Designing a minibinder against a bacterial superinfection exclusion protein

The target is the bacterial superinfection exclusion protein, with this sequence: MTKKLRIWHVPQVPGERMIVEVPDLASARLVLNTLAQYDLFQLEQNIKPDFANAQGLEVLDPATGEWEDWYDDETGLSFEEYCIEGYLDQPTDSE

The starting minibinder is: RLRRVEEEEENGKFEIRIIIKGKRFNYGGKPSNIVDSFVEQMLRELGDEELEERFEEALEEAESDEERMLRVAEVLLEFMRSQ

All structures and effects on binding described here come from computer prediction, and none has been measured.

1. Would you keep the swap R1P in the starting binder or drop it? Either way; predicted binding doesn't shift. This residue sits in the binder's opening loop, where neither arginine nor proline makes lasting contact with the target. The starting design remains the template, the best design so far, on which each step builds.

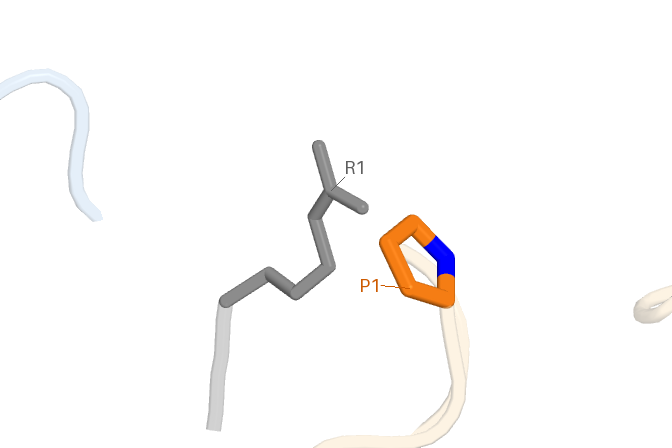
R1P, with the old binder overlaid on the new pose and no target residue near enough to draw; close-ups show old side chains gray, new ones orange and target residues blue. The close-ups each come from a single predicted structure, whose polar contacts are dashed; only those that persist from model to model count as bonds in the text.

2. Is Q41S a favourable change? Yes, it is predicted to be favourable. Glutamine in the binder's first helix rests against target V13, which the shorter serine only grazes. Binder L2 and R4 also lose touch with target E81 and I84. A small residue may let the helix settle more comfortably, but the contacts themselves don't explain the gain. Q41S enters the template.

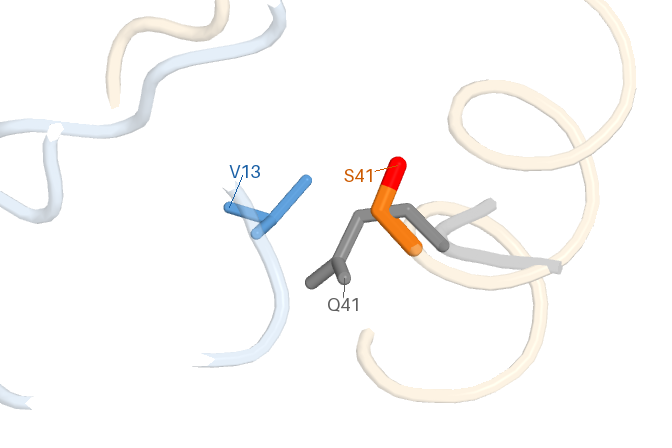
Q41S beside target V13.

3. With I19V, N26S and I34A together, would the binder hold on more firmly? No, far less firmly, according to the model, which finds no reliable pose. In the template, I19 in the second strand meets target E80, and I34 in the first helix meets target D50. N26, in the third strand, hydrogen-bonds to target N53 both between backbones and through a further bond. All three swaps shorten a contacting side chain, and none can be singled out. The template stays.

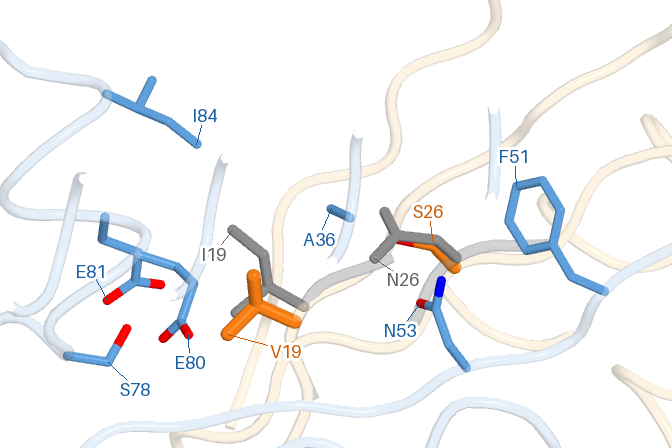
N26S and I19V, with target residues including F51, N53 and E80.

4. Is K23Y harmful or helpful? Very harmful, the prediction suggests. Lysine in the binder's third strand lies against target W8. Tyrosine keeps that contact and adds packing and a hydrogen bond with target D69, while binder K13 gains a hydrogen bond to target N46. These additions don't account for the loss. Perhaps lysine's flexibility or positive charge suits the spot better than a rigid ring, and K23 is retained.

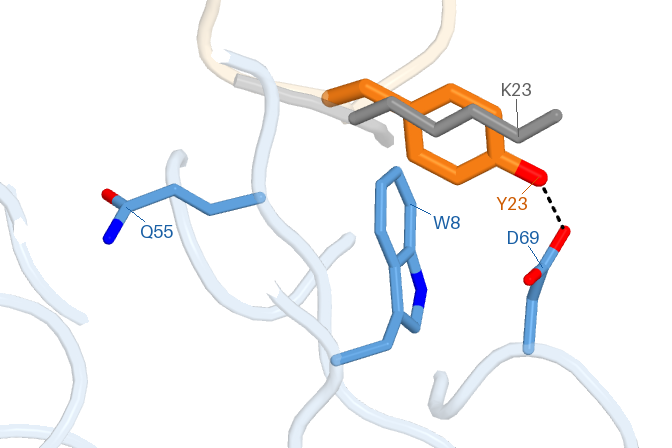
K23Y with target W8, Q55 and D69.

5. Is K23E likely to make the binder stickier? No, it is predicted to be much less sticky. The complex cannot be placed with confidence once the lysine against target W8 becomes glutamate. The swap reverses a charge near the target's acidic D69, so repulsion is plausible. Together with the tyrosine result, this suggests a preference for a long, positive side chain. The template is unchanged.

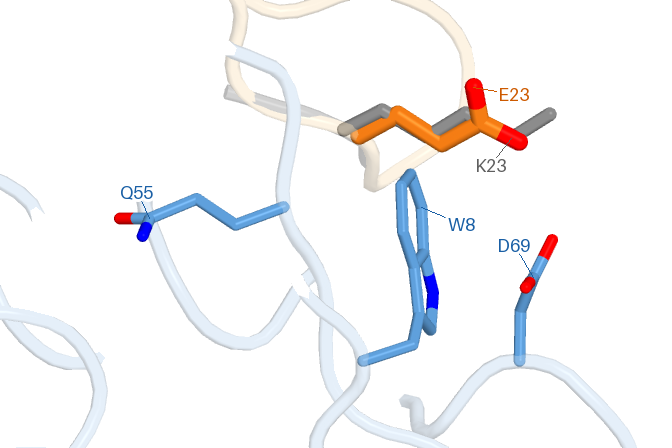
K23E with target W8, Q55 and D69.

6. Would you keep the combination of S41H, G47E and V75A or drop it? Drop it; predicted binding suffers badly, and no dependable pose emerges. Binder S41 only brushes target V13, while G47 in a loop and V75 in the third helix have no regular target contact. Histidine might crowd the interface, or the other swaps might unsettle the binder's fold, but this step cannot separate the possibilities.

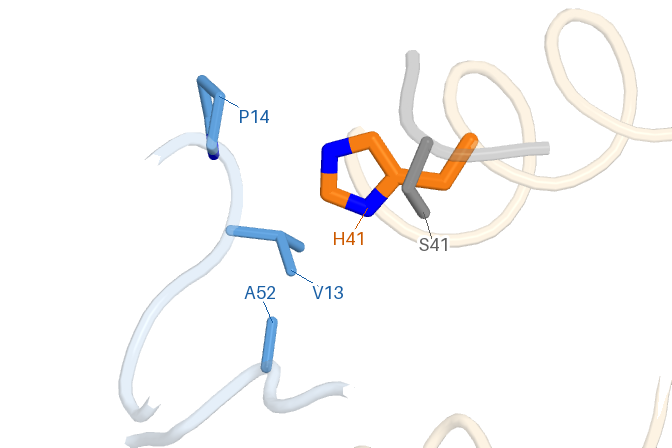
S41H with target V13, P14 and A52.

7. Does G28Q favour binding? No, the computed effect is unfavourable. Glycine in the binder's third strand makes a backbone hydrogen bond with target F51. Glutamine preserves it and packs against target L43 and F51, and new contacts appear with target Q55, V13 and P14. However, binder E15 leaves target L40, and binder N26 loses a hydrogen bond to target N53. The added bulk may nudge the strands out of their better fit, so G28 stays.

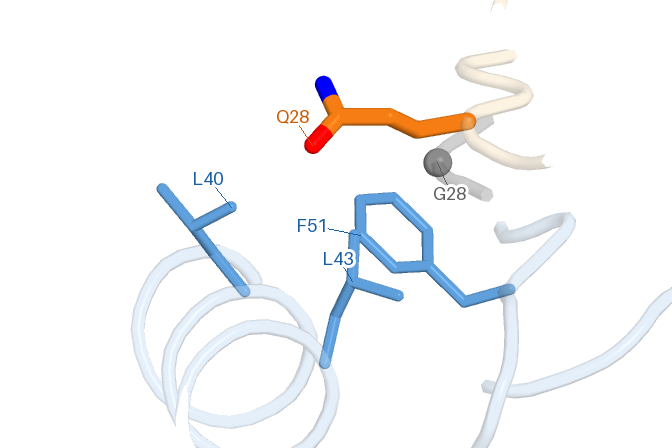
G28Q with target L40, L43 and F51.

8. Would K23F, G28E and S37M together give a firmer hold? No, a much weaker one is predicted, without a trustworthy pose. The variant replaces the lysine against target W8, the glycine paired with target F51, and a first-helix serine that skims target Q12, V13 and A52. Positions 23 and 28 have each resisted other swaps, making both reasonable suspects, though methionine could also contribute. None is carried forward.

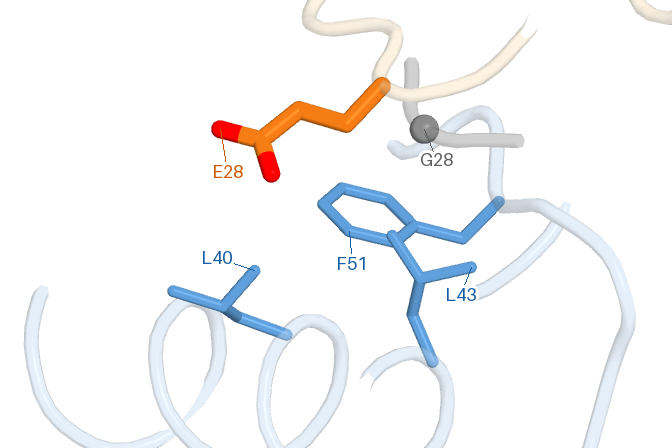
G28E with target L40, L43 and F51.

9. Are I19V, K21N and Y27K, taken together, harmful or helpful? Severely harmful, in the model, which cannot settle on a pose. In the template, I19 meets target E80, loop residue K21 lightly touches target D69 and Y71, and third-strand Y27 covers target A52. Exchanging an aromatic ring for a charge beside that nonpolar alanine could be costly, but its effect is not isolated. The template stands.

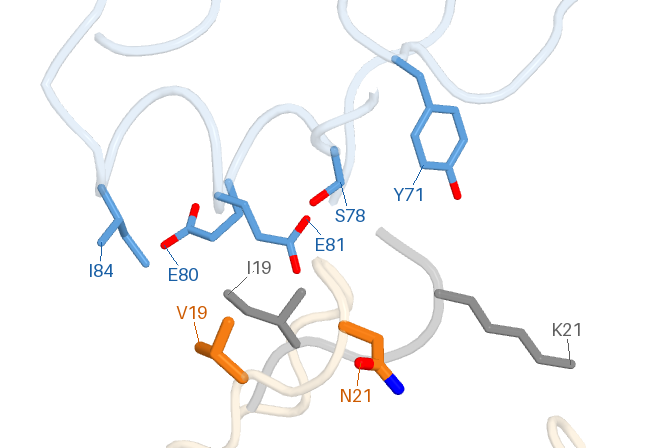
I19V and K21N, overlaid on the earlier design's pose, with target residues including Y71 and E80.

10. Are R1P, R3M and E15L together likely to make the binder stickier? Yes, it is expected to be much stickier. Position 1 and first-strand position 3 have no sustained target contact before or after. In the second strand, position 15 packs against target L40 as either residue, but leucine offers a nonpolar partner where glutamate brought a charge. That is an attractive explanation, especially as R1P was neutral alone, yet R3M or the combination may matter too. All three join the template.

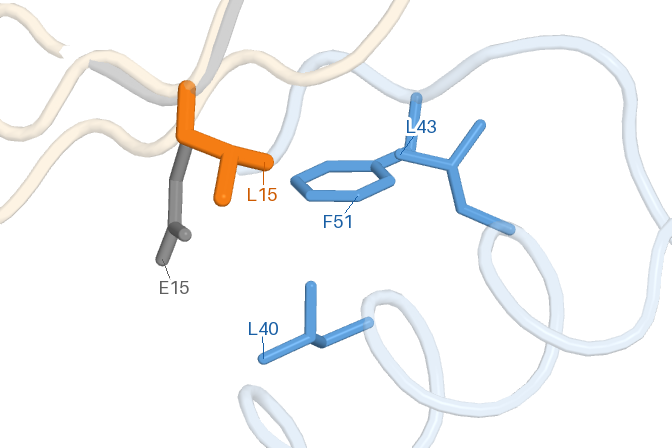
E15L with target L40, L43 and F51.

11. Would you keep I20V or drop it? Keep it; predicted binding improves. Neither residue at this second-strand position holds a contact with the target, and binder I34, S41 and R44 lose their packing on target D50, P14's neighbour V13, and P14, respectively. The contacts leave the gain unexplained, although a smaller side chain might adjust the binder's internal packing. The template now carries V20.

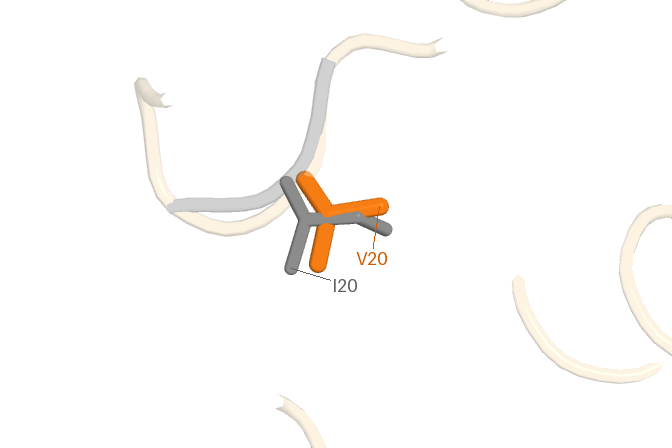
I20V, with no target residue near enough to draw.

12. Is R17H a favourable change? It is computed to be neutral. Arginine in the binder's second strand only just reaches target I84, and histidine makes no lasting contact. So marginal a touch seems to contribute little. The template keeps R17.

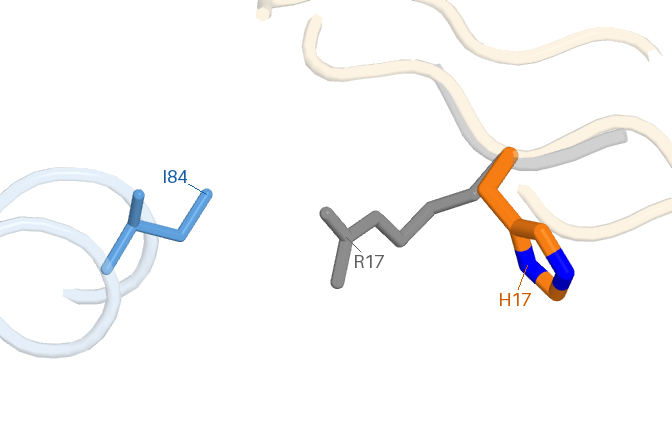
R17H beside target I84.

13. With K13M, would the binder grip more firmly? No, about as firmly as before, by prediction. Both side chains pack from the second strand against target L43. Lysine's hydrocarbon stem can presumably do the same job as methionine, with the charge mattering little. K13 remains.

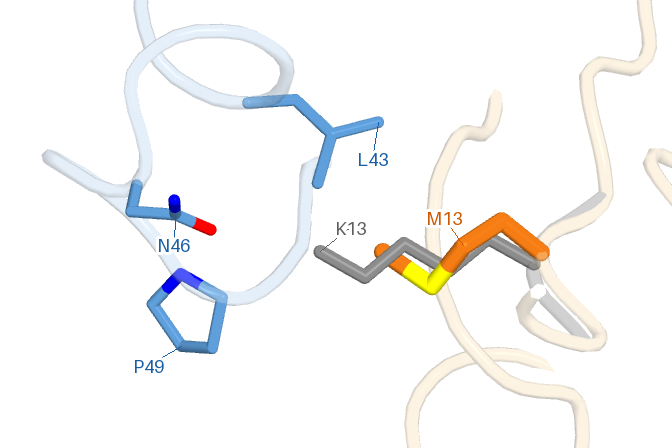
K13M with target L43, N46 and P49.

14. Is the set I19V, N26E and G28S harmful or helpful? Harmful, as modelled. Binder V19 still meets target E80, and E26 and S28 keep the backbone pairing with target N53 and F51. Both now pack on F51, and binder I34 regains target D50. But binder K13 and L15 come away from target L43 and L40, and binder R24 loses its hydrogen bond to target N33. Losing the nonpolar packing may explain the decline, though no single swap can be blamed. The set is left out.

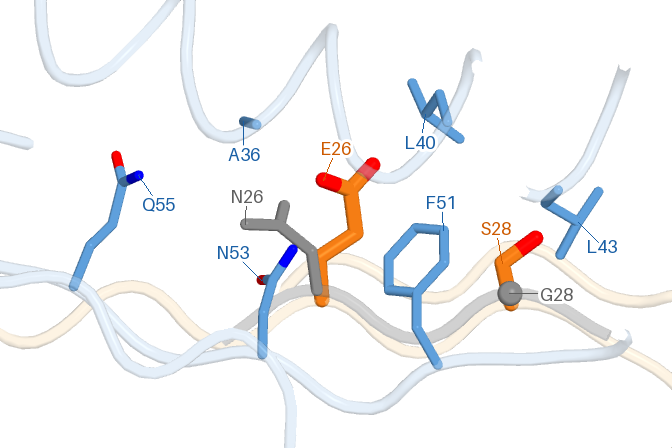
N26E and G28S, with target residues including L40, L43, F51 and N53.

15. Is R71K likely to make the binder stickier? No, predicted binding is essentially unchanged. The swap conserves a positive charge in the binder's third helix, where neither side chain engages the target. The template keeps R71.

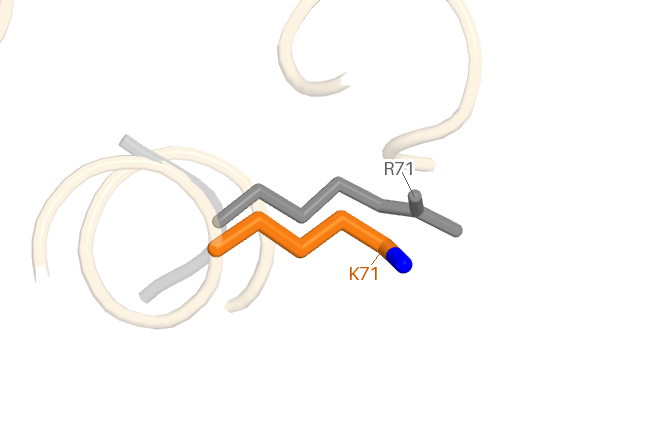
R71K, with no target residue within drawing range.

16. Would you keep E74D or drop it? Either way; computed binding stays about level. This third-helix swap shortens an acidic side chain, and neither version makes persistent contact with the target. E74 stays in the template.

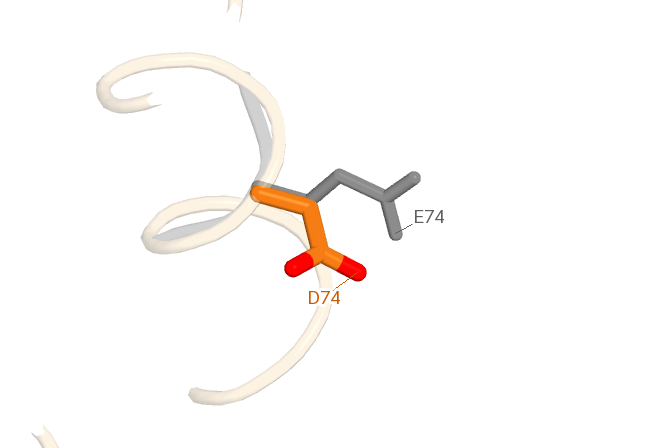
E74D, with no target residue close enough to show.

17. Does F25M favour binding? No, it is predicted to be strongly unfavourable. Both residues pack from the binder's third strand against target A54, and binder N26 even adds a backbone hydrogen bond to target N53. The contacts alone don't reveal the cause. Phenylalanine's broad, rigid ring probably fills the space over the small alanine better than flexible methionine does. F25 is retained.

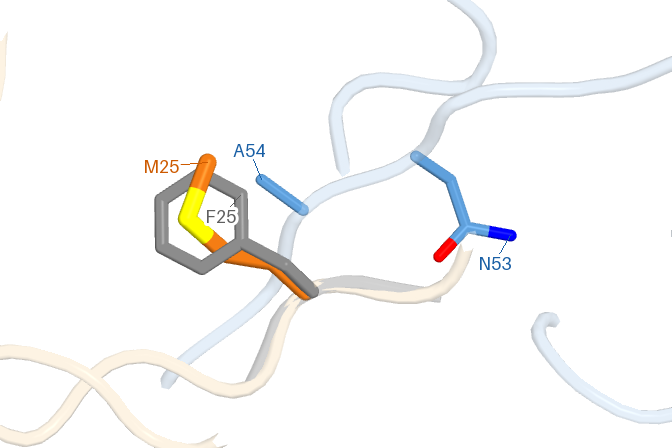
F25M with target N53 and A54.

18. Would R24K, N33P and S41I together tighten the hold? No, the model predicts a looser one. In the third strand, K24 keeps arginine's backbone pairing with target Q55 and its packing on Q55 and E80. It forms a salt bridge with E80 but lacks the hydrogen bond to target N33. In the first helix, P33 gives up asparagine's contact with target D50, while I41 reaches target V10, V13 and A54. The binder also gains polar contacts with target Y71 and D69, but its L15 and Y27 lift off target L40 and A52. That lost packing may outweigh the additions, although the swaps' separate effects are unknown. The template is kept.

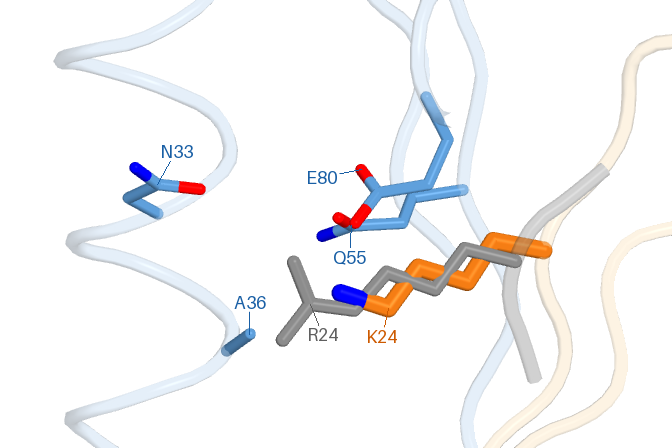
R24K with target N33, A36, Q55 and E80.

The best design overall is the template from step 11, carrying R1P, R3M, E15L, I20V and Q41S. It has a confidently modelled interface and far better predicted binding than the start.

Its sequence is: PLMRVEEEEENGKFLIRIIVKGKRFNYGGKPSNIVDSFVESMLRELGDEELEERFEEALEEAESDEERMLRVAEVLLEFMRSQ

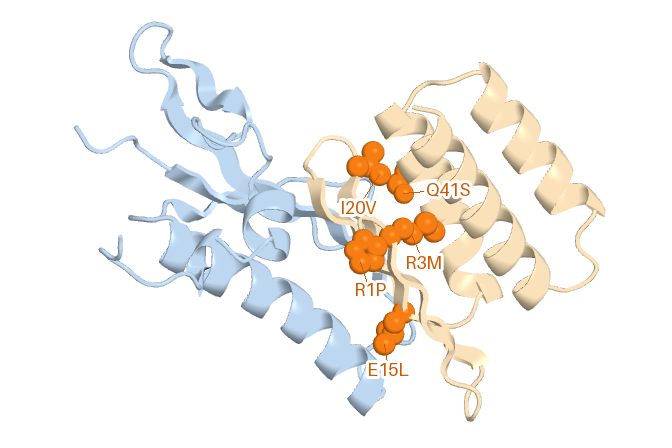
The final complex, with the target pale blue, the binder pale orange and side chains that differ from the start as orange spheres.

The predictions favour a binder whose third strand pairs with the target's strand, with R24, N26 and G28 making backbone hydrogen bonds to target Q55, N53 and F51. Along it, they favour a long, positive side chain at 23 against target W8, an aromatic ring at 25 over target A54, and glycine at 28. Binder Y27 on target A52 and the polar side chains of R24 and N26 are worth preserving, though they were changed only in combinations.

Beside this strand, the predictions favour nonpolar packing on target L40 and L43, supplied by leucine at binder position 15 and either lysine or methionine at 13. Binder I19, L2 and N33 complete the interface at target E80, E81 and D50. Small serine is preferred to glutamine at binder position 41, and valine to isoleucine at 20.

The changes to avoid are an acid or a ring at binder position 23, methionine at 25 and bulk at 28. Extra contacts are no guarantee of better predicted binding, particularly when they come at the expense of packing on target L40.